The binder covers a face of a molybdopterin synthase sulfur carrier subunit from Actinomycetota, where strands bearing nonpolar side chains meet acidic loops and a helical stretch near the N-terminus.

Target sequence: MRVAAAALWVDMAVDGIGLLTGRPAGFDREVSPYTGPMAVLRLFASVRVAAGTGKLNIPGNTVGDVLTAASHKFGDEYAGVAANCRVWLNGESADPADAVTDDDEVALLPPVSGG

The binder is a nanobody (VHH), starting from this sequence: QVQLQESGGGLVQAGGSLRLSCAASGRTFSTLSLGWYRQAPGKEREFVATIRRIGDTAYADSVKGRFTISRDNAKNTVYLQMNSLKPEDTAVYYCAAYRFTWSDARGGQIPKGHYWGQGTQVTVSS

Predicted complex (target, then binder):
């Protein structure tokens, strides 16, 4: 029995909160090194459209950092759509204070059914 | 990358208790879901218990009420407290770590990136 399958349908019923950008490798220079974690941001449906992309790497130490960085990158229209999205960290509900490490996935899903 | 190392296995009489530990190396422990699986000789590996990043737990029916999974993110360690042990619990116990991701192809969450320990033997004598 896979716990993942059971957890998936439970998690899909749970509301998230939150509501965020990054730069790829190739900057080794001492002048402006970012040495903290890089998360993967996944964007779906209307928030994907508002950003113009569905996936990018974003720097941040928390879910909140990632969300803020994304809003700065994509601007006010994106931020308005993102504010209504449910936020997930590695497939589970997330709070802005939740820590993020390298290759973690933060996902924004706009409201479905009922909304 | 995550490396997992189990300890705490051994020989115990039926009705006894053991506590398994699984130490993880790497920075990603606190953001992972963790679990315990077991495999008896000649049988398929089976799910025992899991604890999600957010703290929720789930157990196989065969161990509910007897086993408790817990985690200590400060020590990068997941535990399995096994009480009221039965001969049927005899197996190699494996620690696992994993995440969920959103699958474009399936339209939902799927498990991704299982990491496994080498296993620790638990033997329950009658």
């Amino acid at each position: 029995m896979r716990v993942a399958a059971a957890a998936l349908w439970v998690d899909m019923a749970v509301d998230g909160i939150g509501l965020l950008t990054g730069r790829p490798a190739g900057f080794d220079r001492e002048v402006s090194p970012y040495t903290g974690p890089m998360a993967v941001l996944r964007l779906f449906a209307s928030v994907r459209v508002a950003a113009g992309t569905g996936k990018l790497n974003i720097p941040g130490n928390t879910v909140g950092d990632v969300l803020t960085a994304a809003s700065h990158k994509f601007g006010d229209e994106y931020a308005g759509v993102a504010a209504n999205c449910r936020v997930w960290l590695n497939g589970e509900s997330a709070d802005p204070a939740d820590a993020v490490t390298d290759d973690d996935e933060v996902a924004l899903l706009p409201p479905v059914s009922g909304g | 990358q995550v490396q997992l190392q189990e300890s705490g296995g051994g020989l115990v009489q039926a009705g006894g208790s053991l506590r398994l530990s699984c130490a993880a190396s790497g920075r990603t422990f606190s953001t992972l879901s963790l679990g315990w699986y077991r495999q008896a000789p000649g049988k398929e590996r089976e799910f025992v218990a899991t604890i999600r990043r957010i703290g929720d737990t789930a157990y196989a029916d065969s161990v509910k009420g007897r086993f408790t999974i817990s985690r200590d993110n400060a020590k990068n360690t997941v535990y399995l407290q096994m009480n009221s042990l039965k001969p049927e619990d005899t197996a190699v116990y494996y620690c696992a770590a994993y995440r969920f991701t959103w699958s474009d192809a399936r339209g939902g969450q799927i498990p991704k990136g299982h990491y496994w320990g080498q296993g620790t033997q638990v033997t329950v004598s009658s």

Residues are numbered sequentially along each chain, not by an antibody scheme. All structures, and all verdicts on whether a change helps, harms or spares binding, are computed rather than measured. Each variant is built on and compared with the working design, the best one so far.

Q: How does R27Y+R53S fare? Binder Arg27 in CDR1 only grazes target Thr101 and Asp102. Binder Arg53 in CDR2 hydrogen-bonds to the backbone of target Leu89, Glu92 and Ser93, and forms salt bridges with Glu92 and Asp98.

A: It underperforms in silico, and the starting design stays. The variant cannot be placed reliably on the target. Losing the Arg53 network is a plausible cause, though the two changes are not separated.

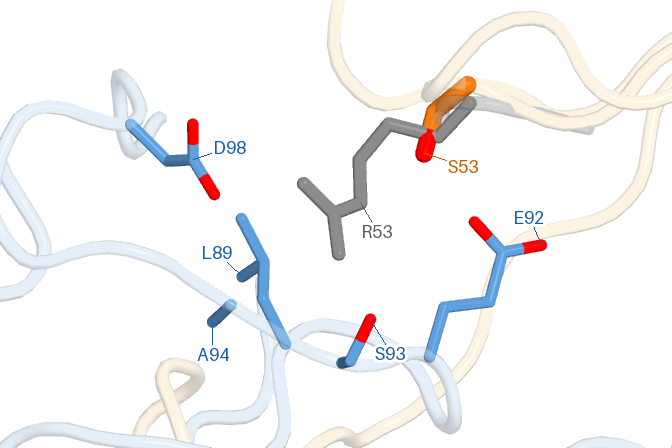
R53S laid onto the earlier pose near target Leu89, Glu92, Ser93 and Asp98, with the old side chain gray, the new one orange and target residues blue. Only one of the repeated predictions is pictured each time, with dashes for its possible hydrogen bonds; some don't hold up in repeat predictions, and the text doesn't count them.

Q: What does R106G do, given that binder Arg106 in CDR3 has no lasting contact with the target?

A: It is predicted to be advantageous and joins the working design. The pose shifts, and Gly106 brushes target Phe44 and Leu109. Binder Trp102 gains packing against target Ala107, and the backbone of binder Ser103 bonds to target Arg42. Replacing a bulky, charged residue with flexible glycine may let the loop settle against the strands.

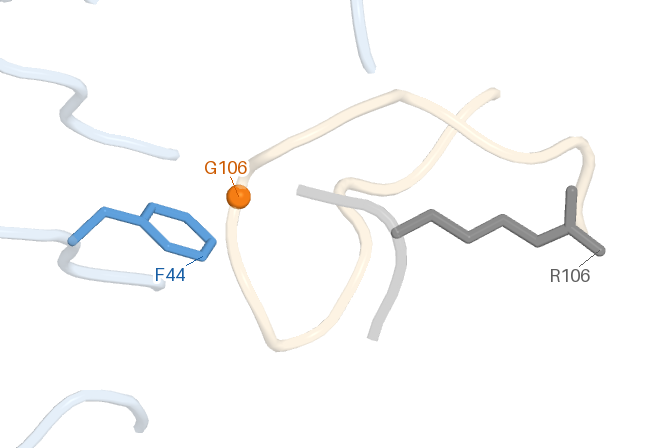
R106G beside target Phe44, with the old binder laid onto the new pose.

Q: What about T31S+F100V? Binder Thr31 in CDR1 touches and hydrogen-bonds to target Asp104, while its backbone bonds to target Asn90. Binder Phe100 in CDR3 pairs backbone to backbone with target Asn90 and Gly91.

A: The pair is predicted to be tolerated, with no clear gain, and is not carried forward. Ser31 keeps both hydrogen bonds, and Val100 rests against target Gly91 and retains the backbone bond to it. Elsewhere, binder Arg27 gains a salt bridge to target Asp102, while binder Trp102 loses target Ala107. Gains and losses may roughly cancel.

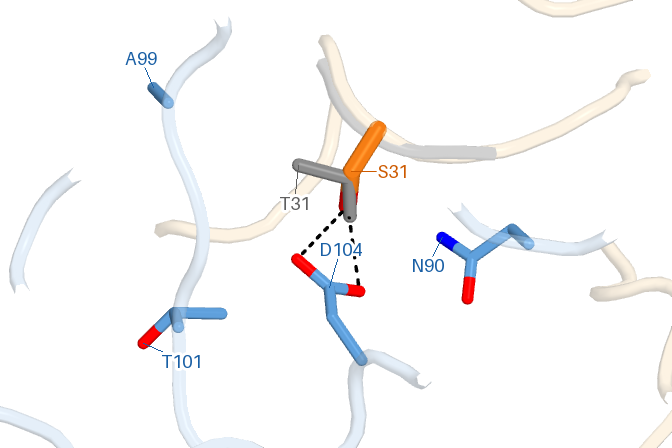
T31S among target Asn90, Ala99, Thr101 and Asp104.

Q: How does T31P compare, replacing the same binder threonine that bonds to target Asn90 and Asp104?

A: This change is predicted to be damaging and is set aside. In a shifted pose, Pro31 keeps the backbone bond to Asn90 and still touches Asp104, but no longer hydrogen-bonds to it. The missing hydroxyl probably matters, and proline may also constrain the loop.

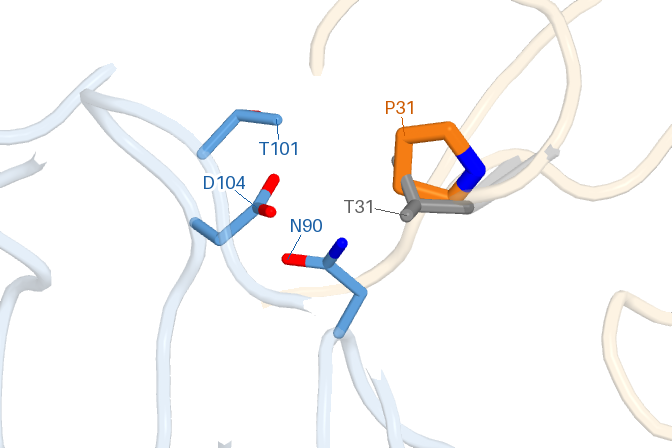
T31P near target Asn90, Thr101 and Asp104, with the old binder laid onto the new pose.

Q: What happens with R53I, where binder Arg53 bonds to the target backbone and pairs with target Glu92 and Asp98?

A: The variant underperforms by a wide margin in silico and is dropped. No dependable pose emerges. Isoleucine has neither a positive charge nor side-chain hydrogen-bond donors, so it presumably cannot satisfy this acidic loop.

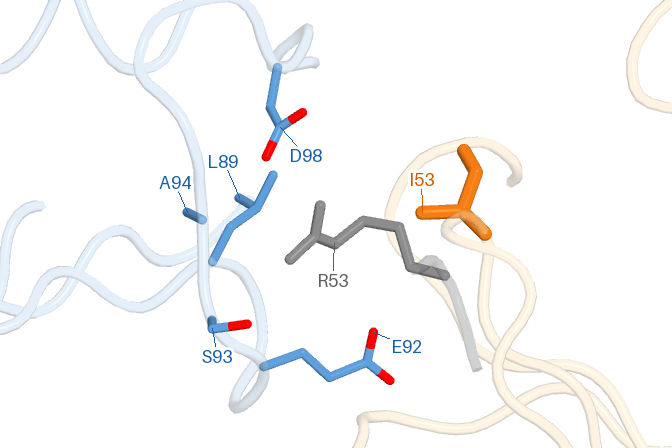
R53I laid onto the earlier pose near target Leu89, Glu92, Ser93 and Asp98.

Q: And W102P? Binder Trp102 in CDR3 lies against target Phe44, Trp88, Ala107 and Leu109, with backbone hydrogen bonds to target Arg42 and Glu105.

A: It is predicted to be severely damaging, so Trp102 stays. The complex cannot be modelled with confidence. Proline would leave much of the nonpolar patch uncovered, and its lack of a backbone NH may also disrupt the hydrogen bonding.

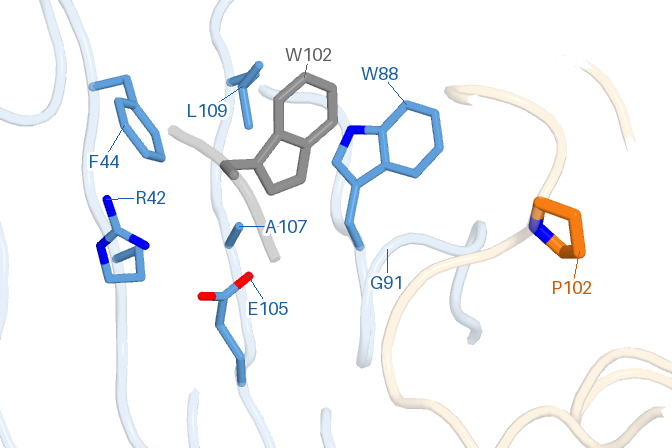
W102P laid onto the earlier pose near target Arg42, Phe44, Trp88, Glu105, Ala107 and Leu109.

Q: What follows from R53E, which reverses the charge of the binder residue facing target Glu92 and Asp98?

A: In silico it greatly underperforms the working design, which is retained. Its placement is uncertain. Glutamate would likely be repelled by both carboxylates, and it cannot replace arginine's hydrogen bonds to the target backbone.

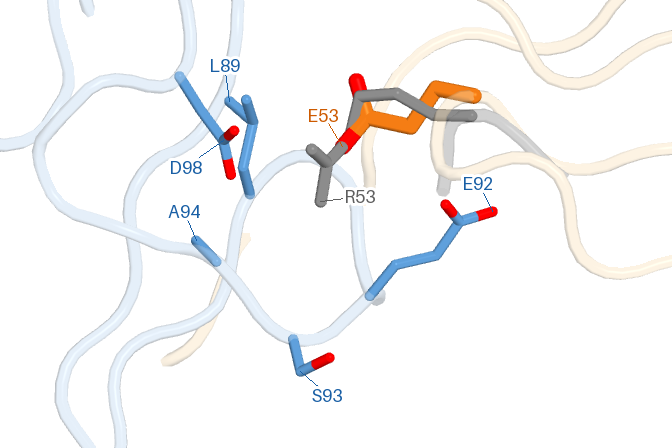
R53E laid onto the earlier pose beside target Leu89, Glu92, Ser93 and Asp98.

Q: How does R27E fare? In the working design, binder Arg27 bonds to the backbone of target Asp102 and forms a salt bridge with target Asp103.

A: The change is predicted to be damaging and is not kept. There is no trustworthy pose to inspect, but a negative charge probably suits this run of aspartates poorly.

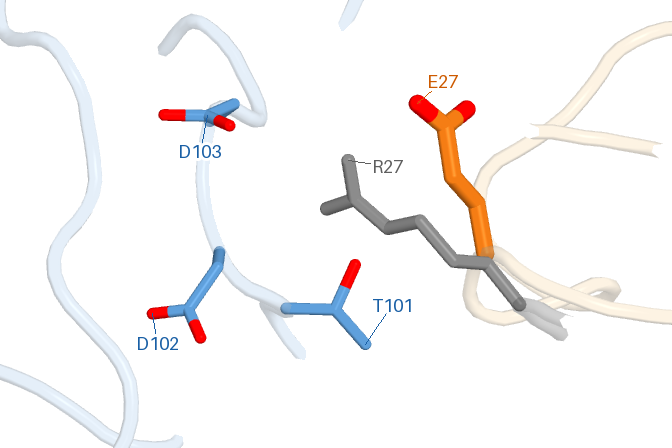
R27E laid onto the earlier pose near target Thr101, Asp102 and Asp103.

Q: What does T101V do, where binder Thr101 in CDR3 hydrogen-bonds to target Glu105?

A: It far outperforms the working design in silico and replaces it. Val101 packs against Glu105 instead of bonding to it. Binder Arg52 gains a bond to the backbone of target Gly91. Around target Glu92, binder Ile54 gains packing, binder Ser33 loses its hydrogen bond, and binder Asp56 brings a like charge close. Valine has threonine's shape without the hydroxyl, so it may be easier to bury here.

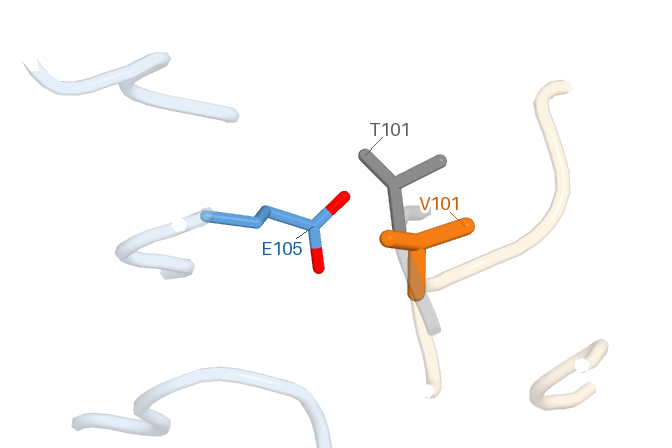
T101V beside target Glu105, with the old binder laid onto the new pose.

Q: What about I54L? Binder Ile54 in CDR2 leans on target Glu92 and bonds to it through its own backbone.

A: Leucine is predicted to be advantageous and is carried forward. It makes the same contacts, so they do not explain the gain.

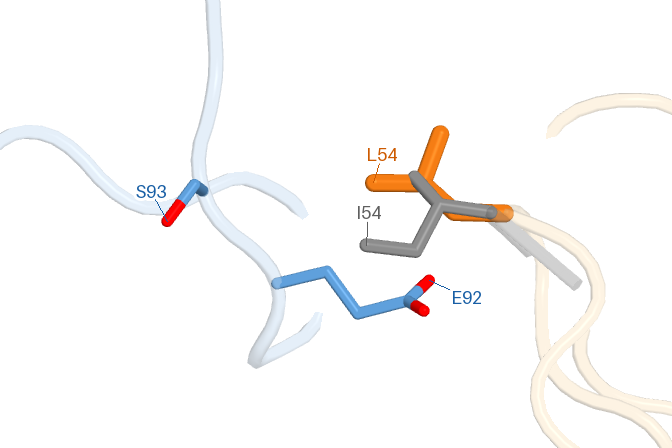
I54L next to target Glu92 and Ser93.

Q: How does R53Y compare, putting an aromatic ring where binder Arg53 engages target Leu89, Glu92, Ser93 and Asp98?

A: Heavy damage to binding is predicted, and Arg53 remains. The variant finds no convincing pose. Tyrosine offers bulk and a hydroxyl, but like serine, isoleucine and glutamate it lacks the positive, multiply donating group that this site seems to need.

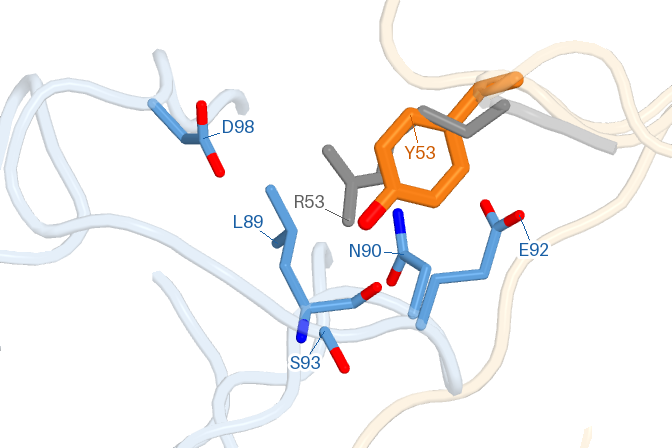
R53Y laid onto the earlier pose near target Leu89, Asn90, Glu92, Ser93 and Asp98.

Q: What happens with L54G+F100L? Binder Leu54 packs against target Glu92 and makes a backbone bond to it, and binder Phe100 shares a backbone bond with target Gly91.

A: The pair underperforms sharply in silico and is discarded. Both backbone bonds survive, but Gly54 gives up the packing, and binder Arg53 loses its salt bridge to Glu92. Glycine may loosen CDR2, although a contribution from F100L cannot be excluded.

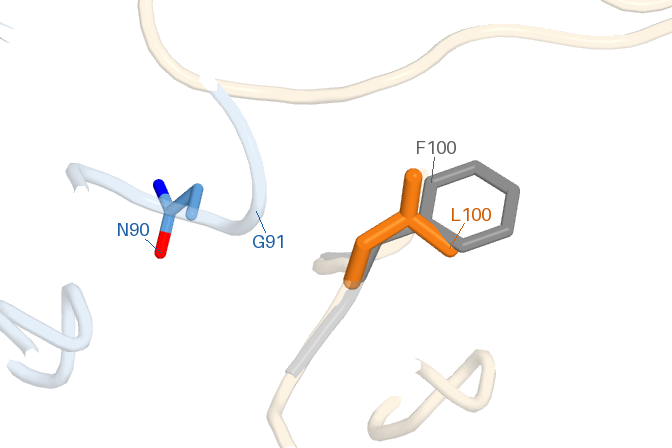
F100L beside target Asn90 and Gly91.

Q: And T31K, which puts a long, positive side chain where binder Thr31 bonds to target Asn90 and Asp104?

A: It is predicted to be damaging, leaving the working design as it was. Lys31 trades those contacts for a bond to the backbone of target Ala99. Binder Arg53 also loses some of its contacts with target Glu92 and Ser93. Lysine appears too long for this spot and may disturb the neighboring loop.

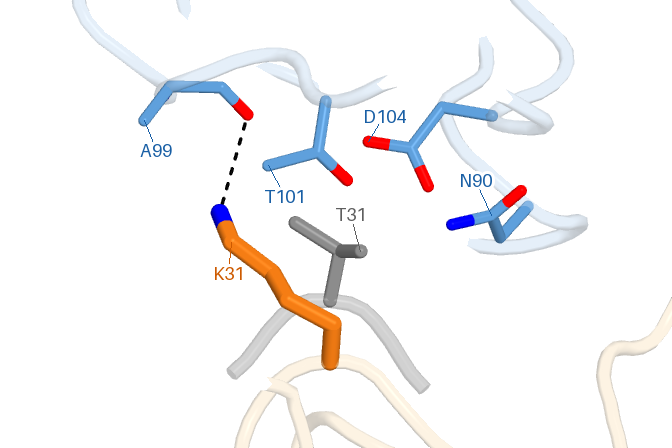
T31K among target Asn90, Ala99, Thr101 and Asp104.

Q: What does T31R+Q109L do? Binder Thr31 contacts target Asn90 and Asp104, while binder Gln109 in CDR3 touches target Gly91 and bonds to its backbone.

A: This variant underperforms in silico and is not adopted. Arg31 keeps the Asn90 bond, touches target Thr101 and forms a salt bridge with target Asp104. Binder Leu109 keeps the packing but loses the hydrogen bond. Elsewhere, binder Asp104 pairs with target Lys55, while binder Arg99 and Trp102 lose contacts. The new salt bridges apparently do not offset the losses, and either change could be responsible.

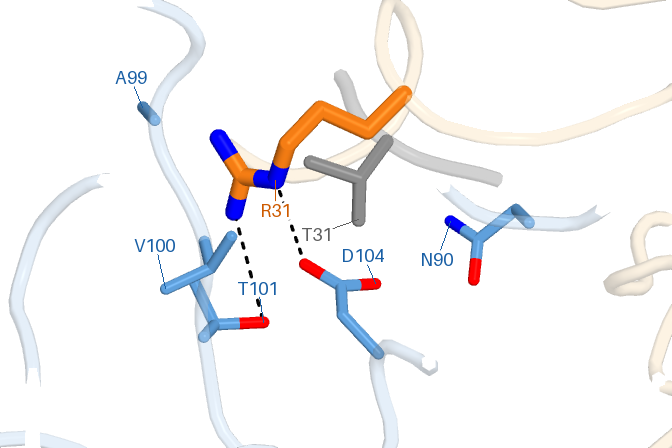
T31R among target Asn90, Ala99, Val100, Thr101 and Asp104.

Q: How does A105D+H114V fare, when neither Ala105 nor His114 in the binder's CDR3 touches the target consistently?

A: It outperforms the working design in silico and takes its place. The pose shifts, Val114 packs against Leu20 in the target's helical stretch, and Asp105 skims target Phe44. Binder Arg52 gains a bond to the backbone of target Asn90. The new nonpolar contact may help, but neither change was tried alone.

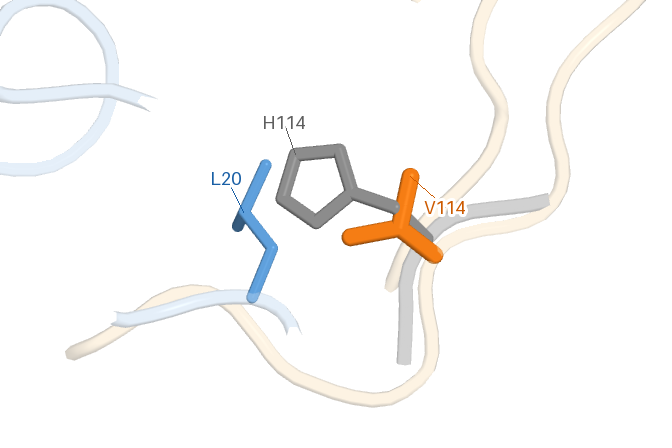
H114V beside target Leu20, with the old binder laid onto the new pose.

Q: What about A58E, where binder Ala58 in CDR2 rests against target Val10?

A: It is predicted to be tolerated, performing about equally, so Ala58 is retained. The pose shifts and Glu58 makes no persistent contact, which suggests that the contact with Val10 contributes little.

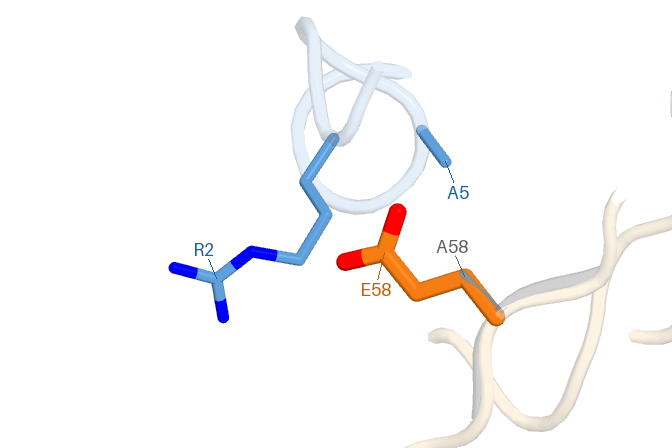
A58E near target Arg2 and Ala5, with the old binder laid onto the new pose.

The best design overall carries I54L+T101V+A105D+R106G+H114V. It far outperforms the start in silico, and its interface is predicted with confidence.

Its sequence: QVQLQESGGGLVQAGGSLRLSCAASGRTFSTLSLGWYRQAPGKEREFVATIRRLGDTAYADSVKGRFTISRDNAKNTVYLQMNSLKPEDTAVYYCAAYRFVWSDDGGGQIPKGVYWGQGTQVTVSS

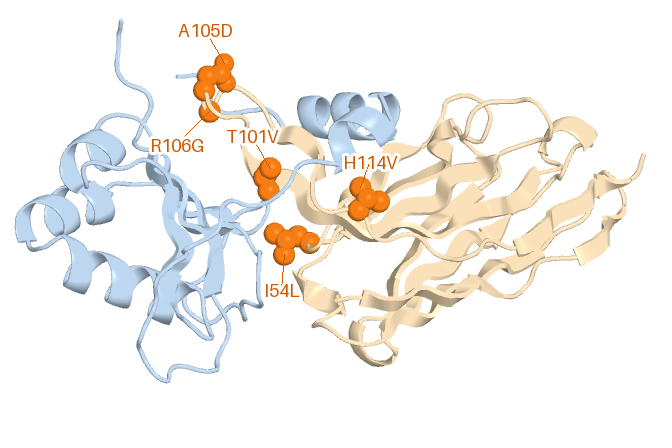
The whole final complex, with the target pale blue, the binder pale orange and side chains that differ from the start as orange spheres.

Against this target, the predictions favor positive charge facing the acidic loops, above all binder Arg53 at target Glu92 and Asp98, and also binder Arg27 near target Asp102. They favor a large aromatic residue, binder Trp102, over target Phe44, Trp88, Ala107 and Leu109. Binder position 31 does best with a small hydroxyl side chain that bonds to target Asp104.

Around these anchors, the predictions prefer valine to threonine at binder position 101, leucine to isoleucine at 54, and glycine to arginine at 106. Binder Asp105 and Val114 are favored as a pair, with the valine reaching target Leu20. The predictions argue against replacing binder Arg53, placing an acid at 27, proline at 31 or 102, or a long basic side chain at 31, and against combining Gly54 with Leu100.